Reading a nanobody interface with a bacterial SCP orthologue domain

An alanine near the end of a target helix sits at the center of this site. In the starting model, three aromatic side chains of the binder gather around it, and the binder's CDR3 loop hydrogen bonds to its backbone. The target is a bacterial SCP orthologue domain-containing protein from Actinomycetes, and the binder is a 121-residue nanobody.

Target sequence: MPVRLRPADPDDVAEALERLAAGAEERADLRLLVKHFLAVLDQRAPGASVEVRVPPYAAVQVIPGVRHTRGTPPAVVETDGATWIALATGALTWAEAEDAGRVSASGQRADLGPHLPLT

Starting nanobody: QWQLVESGGGLVQAGGSLRLSCTASGRTFSNGAIGWYRQTAGNEREWVAFIIGGGRAFYADSVKGRFTISRDNAKNTVYLQMNSLKPEDTAVYYCARPTSVIGSVDNVLYWGQGTPVTVSS

A model of the two together, with the target as the first chain:
Amino acid sequence: MPVRLRPADPDDVAEALERLAAGAEERADLRLLVKHFLAVLDQRAPGASVEVRVPPYAAVQVIPGVRHTRGTPPAVVETDGATWIALATGALTWAEAEDAGRVSASGQRADLGPHLPLT
Amino acid sequence: QWQLVESGGGLVQAGGSLRLSCTASGRTFSNGAIGWYRQTAGNEREWVAFIIGGGRAFYADSVKGRFTISRDNAKNTVYLQMNSLKPEDTAVYYCARPTSVIGSVDNVLYWGQGTPVTVSS
Repeated sequence: MPVRLRPADPDDVAEALERLAAGAEERADLRLLVKHFLAVLDQRAPGASVEVRVPPYAAVQVIPGVRHTRGTPPAVVETDGATWIALATGALTWAEAEDAGRVSASGQRADLGPHLPLT
Repeated sequence: QWQLVESGGGLVQAGGSLRLSCTASGRTFSNGAIGWYRQTAGNEREWVAFIIGGGRAFYADSVKGRFTISRDNAKNTVYLQMNSLKPEDTAVYYCARPTSVIGSVDNVLYWGQGTPVTVSS
């Protein structure tokens, strides 16, 4: 089984968010925050019914599936790092991200709204 | 449609305090992020503070230790308590609904109308 992402140290998360808020958009901070919040989602809603992709940083499969069938592909959610972090922190709601075209979602279970924010 | 309405601006002497309020009409803030920005004369708007879901706050370096952002979800209101005011804090202050935690005017979904603050020396 692949190794699951785990949440980052809270102080590191705090410092990365502070730098972003100040406008310092460092790639290492985006990667840390994307991986952190994907790990939090995985802990809160473990499963494989939805694949959440945040290129180039990470992807995870999450959320319990109803009556898993072999060979059934997961629903897919894809968004960039800044958008994922905005959704996870509540700076942007799922509905707002959909309306703005900032998420690509396919499949009937590809609505992350009930799981957001992750803070 | 959403409207964000700021209040509490005015004239104050250096070293003084003001509390700004931002109230949304038509919808609740819920766990959404709200920010304060300001525009000094001759300059573009700049980020001042955010409050995100869970109540965590972030501040620009220029205001850290002097300003405090808070929220009262029951009143659908966000406050900016501004202490130890300096003439450099003179600006029009805007409440905003951001689209990102990255502090930039380009990352704002809705702006309020603004409330002017003047800090005299």

All structures and binding outcomes here are computed, not measured. Numbering is sequential along each chain and follows no antibody scheme. Target residues are labelled as such, and all others are the binder's. Each candidate is made from and compared with the parent, the best design so far, and its edits carry forward only if it improves on that parent.

What does Ser100→Gly do in CDR3, where the serine lightly touches target Ala86 and Ala91? Prediction: the modelled interface deteriorates. Glycine keeps the same faint contacts, so these do not explain the loss. A more flexible loop may be responsible.

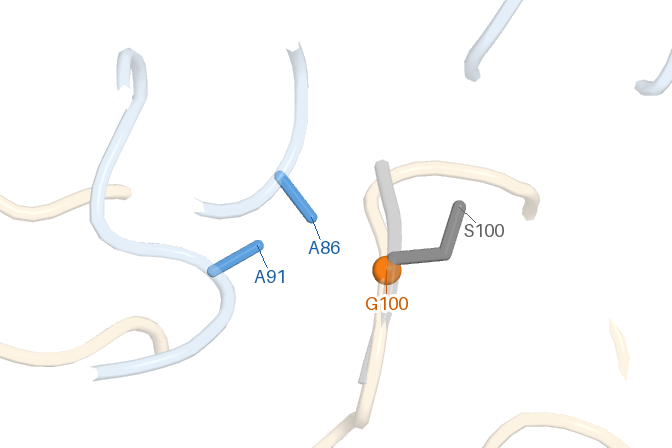
Ser100→Gly beside target Ala86 and Ala91, with the old side chain gray, the new one orange and target residues blue. Only one of the repeated predictions is pictured each time, with dashes for its possible hydrogen bonds; some don't hold up in repeat predictions, and the text doesn't count them.

How does Ser100→Ile fare beside the same two target alanines? Prediction: the modelled interface deteriorates sharply. The binder can no longer be placed with confidence. The space probably suits a small residue and cannot take a bulky, branched one.

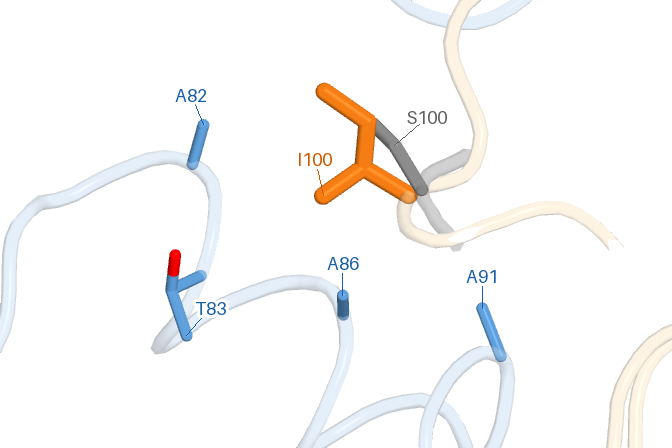
Ser100→Ile with target Ala82, Thr83, Ala86 and Ala91.

Asn31 in CDR1 grazes target Gly90, while Gly103 in CDR3 makes backbone hydrogen bonds with target Leu20 and Ala21. What follows from Asn31→Phe with Gly103→Val? Prediction: there is a large deterioration in the modelled interface, and no reliable pose emerges. Valine may prevent the close approach of backbones that glycine allows, though the phenylalanine could also be at fault.

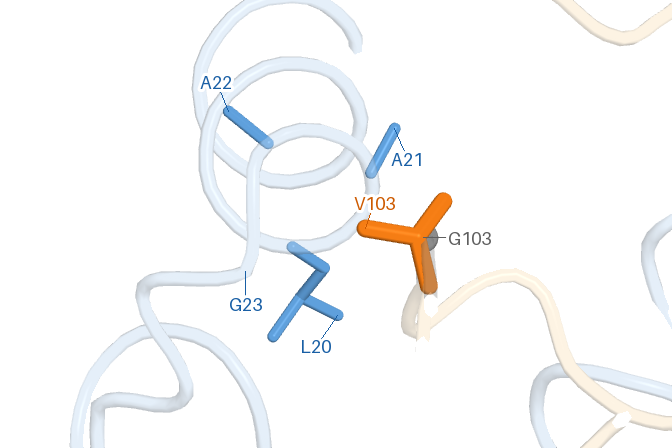
Gly103→Val with target Leu20, Ala21, Ala22 and Gly23.

Ala33 in CDR1 rests on target Ala91 and shares a backbone hydrogen bond with target Gly90, while Tyr59 in CDR2 has no lasting contact. What about Ala33→Tyr with Tyr59→Arg? Prediction: the modelled interface deteriorates. Tyr33 keeps the packing but loses the hydrogen bond, and Arg59 only brushes target Glu18. Val101 gains target Ile85, while Ile52 leaves target Thr89. The larger ring may push the target loop away, but the two edits are not separated.

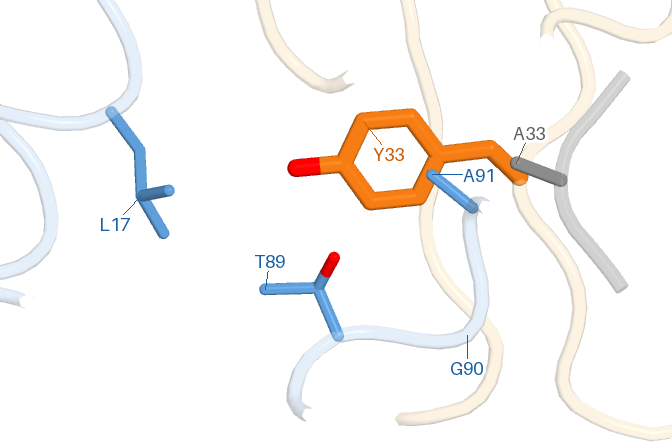
Ala33→Tyr with target Leu17, Thr89, Gly90 and Ala91.

Phe58 in CDR2 lies across target Leu17, Glu18 and Ala21, and Ile102 in CDR3 meets target Leu20 and Glu25. What do Phe58→Tyr and Ile102→Val do together? Prediction: the modelled interface holds about level, so the parent stays. Both replacements keep their partners, and Arg97 adds a hydrogen bond to the backbone of target Gly90. Retaining an aromatic ring and a branched hydrocarbon seems enough to preserve this packing.

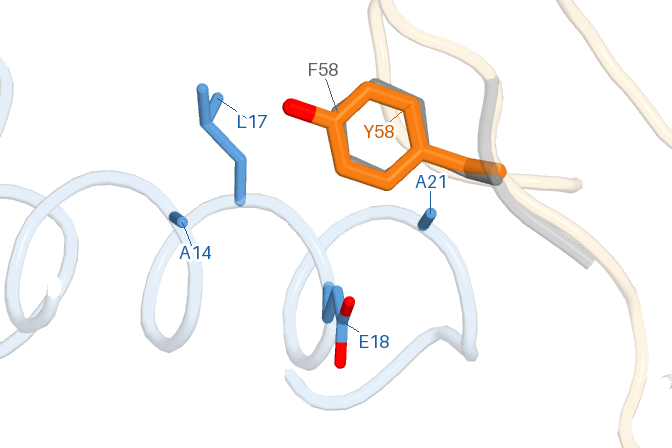
Phe58→Tyr with target Ala14, Leu17, Glu18 and Ala21.

Pro98 in CDR3 just reaches target Ala91. What comes of Pro98→Tyr? Prediction: this candidate's modelled interface deteriorates. The large ring makes no more contact than proline, although Ala33 gains a backbone hydrogen bond with target Ala91. Proline restricts backbone rotation, so it may be helping to hold CDR3 in shape.

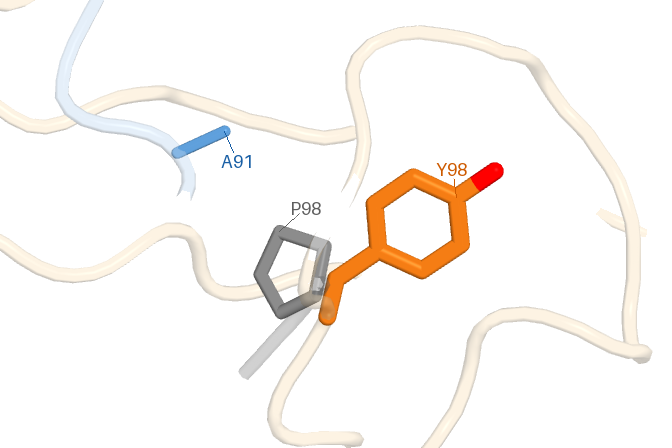
Pro98→Tyr beside target Ala91.

What happens with Asn31→Ser, at the CDR1 position that skims target Gly90? Prediction: the modelled interface is essentially unchanged, and the edit is not kept. Serine makes the same glancing contact, which suggests that the asparagine amide adds little here.

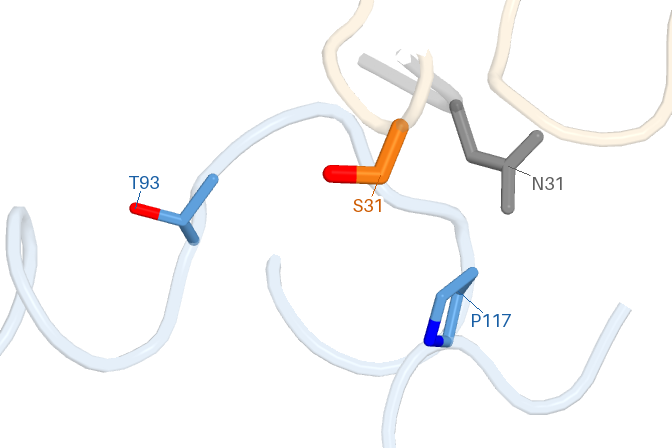
Asn31→Ser with target Thr93 and Pro117.

Ile52 in CDR2 sits against target Thr89. How does Ile52→Leu compare? Prediction: the modelled interface stays much the same, and isoleucine remains. Leucine reaches target Ala91 as well as target Thr89, while Arg56 loses its packing against target Ala14. Either nonpolar shape appears acceptable in this parent.

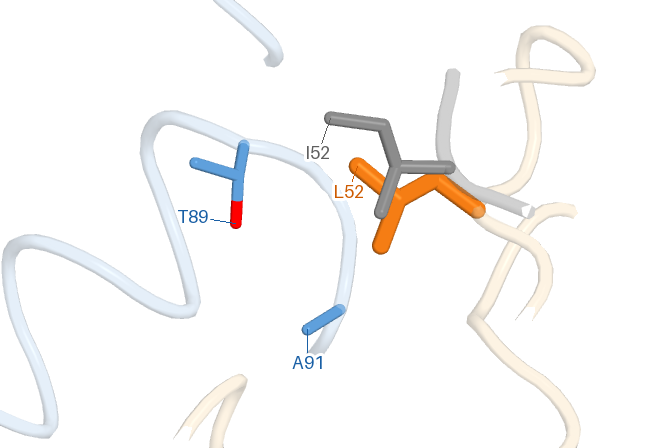
Ile52→Leu with target Thr89 and Ala91.

Val101 in CDR3 fits against target Leu20 and Thr89 and hydrogen bonds, backbone to backbone, with target Ala21. What if Val101→Thr accompanies Pro98→Phe, where proline grazes target Ala91? Prediction: the modelled interface deteriorates. Thr101 loses target Leu20 but keeps the other two partners. Phe98 remains marginal, and Ala33 again gains a backbone bond with target Ala91. A hydroxyl may suit this largely nonpolar patch poorly, though losing proline could itself account for the result.

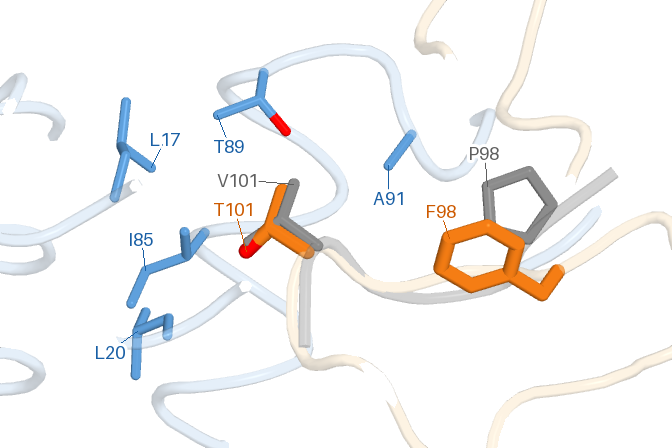
Val101→Thr and Pro98→Phe with target Leu17, Leu20, Ile85, Thr89 and Ala91.

In CDR2, Ile52 leans on target Thr89, while Arg56 touches target Ala14 and hydrogen bonds to its backbone. What do Ile52→Asn and Arg56→Ile bring? Prediction: with this pair, the modelled interface deteriorates. Asn52 hydrogen bonds to target Thr119 and the backbone of target Thr89, and meets target Gly90. Ile56 only skims target Thr119.

Nearby, Phe50 trades target Ala21 for target Ala91, Phe58 loses target Glu18 and Ala21, and Val101 gains target Ile85. Asp61 also comes close to target Glu18, another negative charge. The new hydrogen bonds apparently fail to offset this repulsion and the poorer aromatic cover of the helix.

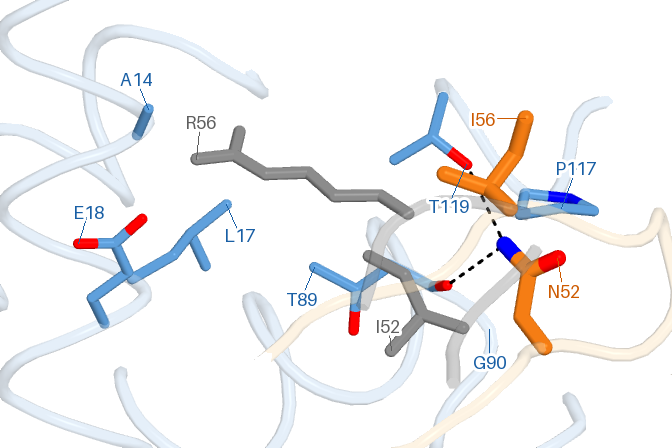
Ile52→Asn and Arg56→Ile with target Ala14, Glu18, Thr89, Gly90 and Thr119.

What about Arg56→Ile with Gly103→Trp, replacing the arginine bonded to target Ala14 and the glycine bonded to target Leu20 and Ala21? Prediction: the modelled interface deteriorates severely, leaving the binder's placement uncertain. Neither edit is isolated, but both candidates that enlarge Gly103 end this way. There is probably little room for a side chain against the helix end.

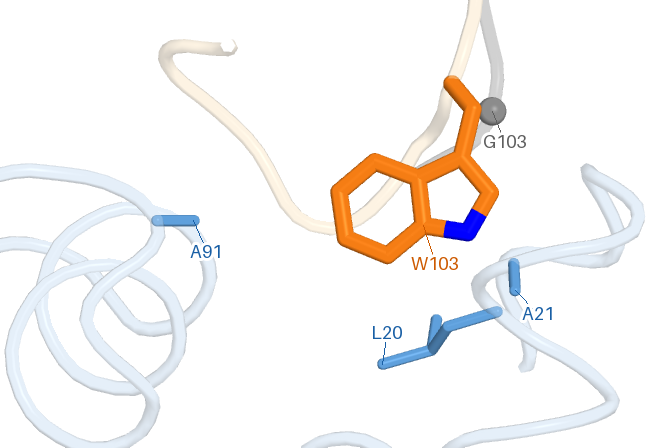
Gly103→Trp with target Leu20, Ala21 and Ala91.

How does Asn31→His fare, given the asparagine's light touch on target Gly90? Prediction: the modelled interface deteriorates. Histidine brushes target Gly90 and Thr93, contacts too faint to explain the change. Since serine is tolerated, this position may prefer a smaller residue to a ring.

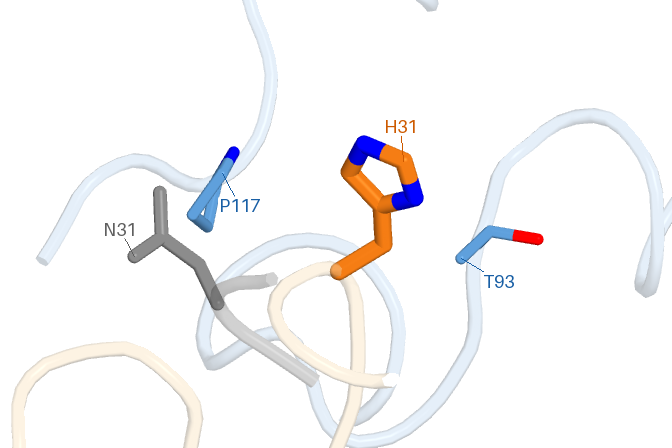
Asn31→His with target Thr93 and Pro117.

Arg56 holds target Ala14, and Val101 engages target Leu20, Ala21 and Thr89. What results from Arg56→Pro with Val101→Ala? Prediction: the modelled interface improves, and this candidate becomes the parent. Pro56 has no persistent contact, while Ala101 lightly touches target Leu20, Ala21, Ile85, Ala86, Thr89 and Ala91. Ile52 gains packing against target Gly90 and Ala91. Proline may steady CDR2, and alanine may settle more easily between the target helices, but this pair cannot apportion the credit.

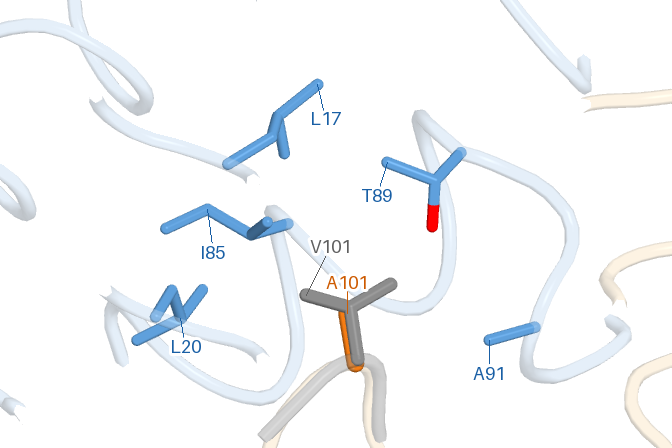
Val101→Ala with target Leu17, Leu20, Ile85, Thr89 and Ala91.

Ile52 now covers target Thr89, Gly90 and Ala91, and Ala101 sits lightly between the helices. What do Ile52→Leu and Ala101→Val do? Prediction: the modelled interface deteriorates. Valine recovers its former contacts, but Leu52 keeps only target Thr89. Phe58 loses target Ala21, and Thr99 loses its hydrogen bond to target Arg102. In exchange, Asn31 meets target Pro117, and Ala33 and Gly53 form backbone bonds with target Gly90 and Thr89, respectively. Leucine is neutral in the earlier parent, so valine's bulk is the likelier cause, although this is unproven.

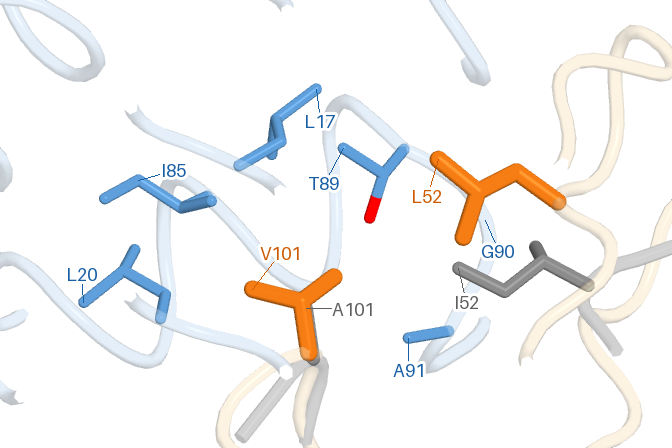
Ala101→Val and Ile52→Leu with target Leu17, Leu20, Ile85, Thr89, Gly90 and Ala91.

Pro56 has no regular partner on the target. What does the reversal Pro56→Arg do alone? Prediction: the modelled interface deteriorates. Arginine reaches target Ala14 and forms a salt bridge with target Glu18, and the same Ala33 and Gly53 backbone bonds appear. Ile52, however, loses target Gly90 and Ala91. Proline is therefore favored in this parent, perhaps because the shape of CDR2 matters more than an added charge pair.

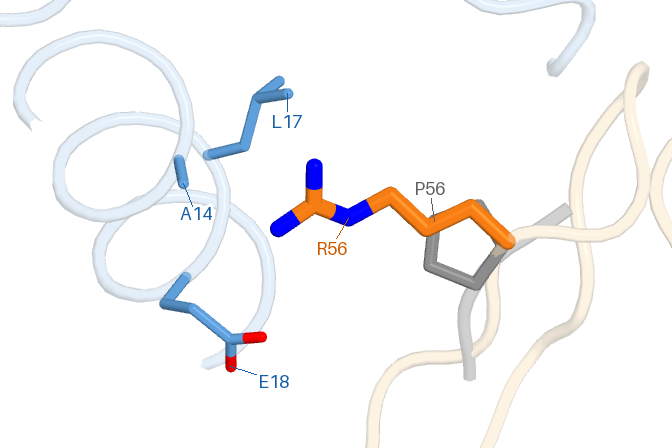
Pro56→Arg with target Ala14, Leu17 and Glu18.

Phe50 in CDR2 is one of the rings around target Ala21. What is the effect of Phe50→Leu? Prediction: little changes in the modelled interface overall, and the parent keeps phenylalanine. Leucine makes no sustained contact. Trp47 and Phe58 may cover the target alanine well enough without a third ring.

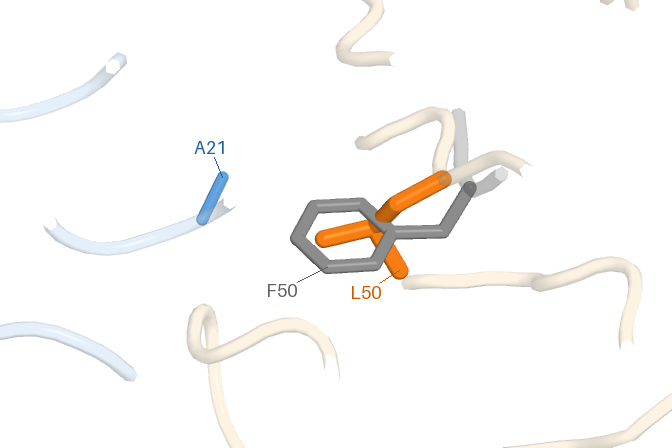
Phe50→Leu beside target Ala21.

Leu109 in CDR3 lies against target Glu96. What follows from Leu109→Ala? Prediction: the modelled interface improves, and the edit is kept. Alanine has no stable contact, but Ala33 and Gly53 gain backbone bonds with target Gly90 and Thr89, respectively. Ile52 exchanges target Gly90 and Ala91 for target Thr119, and Thr99 leaves target Leu92. Removing a greasy side chain may free the target glutamate for polar partners. The backbone bonds alone are an unlikely explanation, since they also appear in candidates that deteriorate.

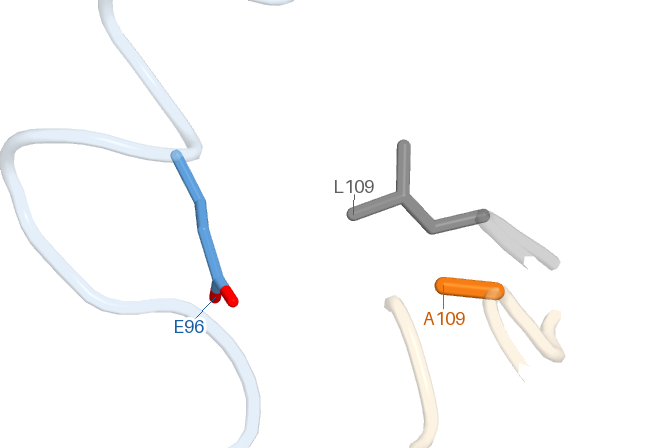
Leu109→Ala beside target Glu96.

The best design overall carries Arg56→Pro, Val101→Ala and Leu109→Ala. Its modelled interface improves greatly over the start and is predicted with confidence.

Final nanobody: QWQLVESGGGLVQAGGSLRLSCTASGRTFSNGAIGWYRQTAGNEREWVAFIIGGGPAFYADSVKGRFTISRDNAKNTVYLQMNSLKPEDTAVYYCARPTSAIGSVDNVAYWGQGTPVTVSS

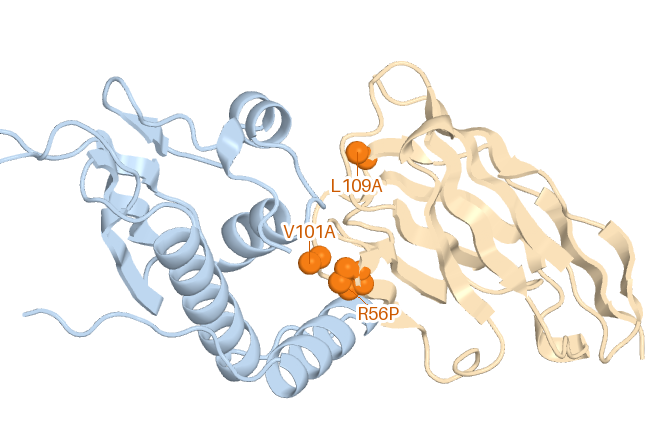
The whole final complex, with the target pale blue, the binder pale orange and side chains that differ from the start as orange spheres.

The predictions favor a binder that brings its backbone close to two parts of this target. Gly103 hydrogen bonds with target Leu20 and Ala21, while Ala33 bonds with target Gly90 and Gly53 with target Thr89 and Thr119. Around these small residues, aromatic Trp47 and Phe58 cover the helix from target Ala14 to Ala22, and branched nonpolar side chains at 52 and 102 meet target Thr89 and Leu20, respectively. The ring at 50 appears dispensable. Polar partners complete the final model: Lys64 pairs with target Glu18, the Thr99 backbone bonds to target Arg102, and target Glu96 receives salt bridges from Arg27 and Arg97 and a hydrogen bond from Trp2.

They also favor proline at 56 and 98, serine at 100, a small polar residue at 31, and alanine at 109 and probably 101. They argue against either glycine or bulk at 100 and, on the evidence of paired edits only, against enlarging 33 or 103 or making 52 or 101 polar. For predicted binding to this target, loop shape and close fit appear to count for more than extra side-chain contacts.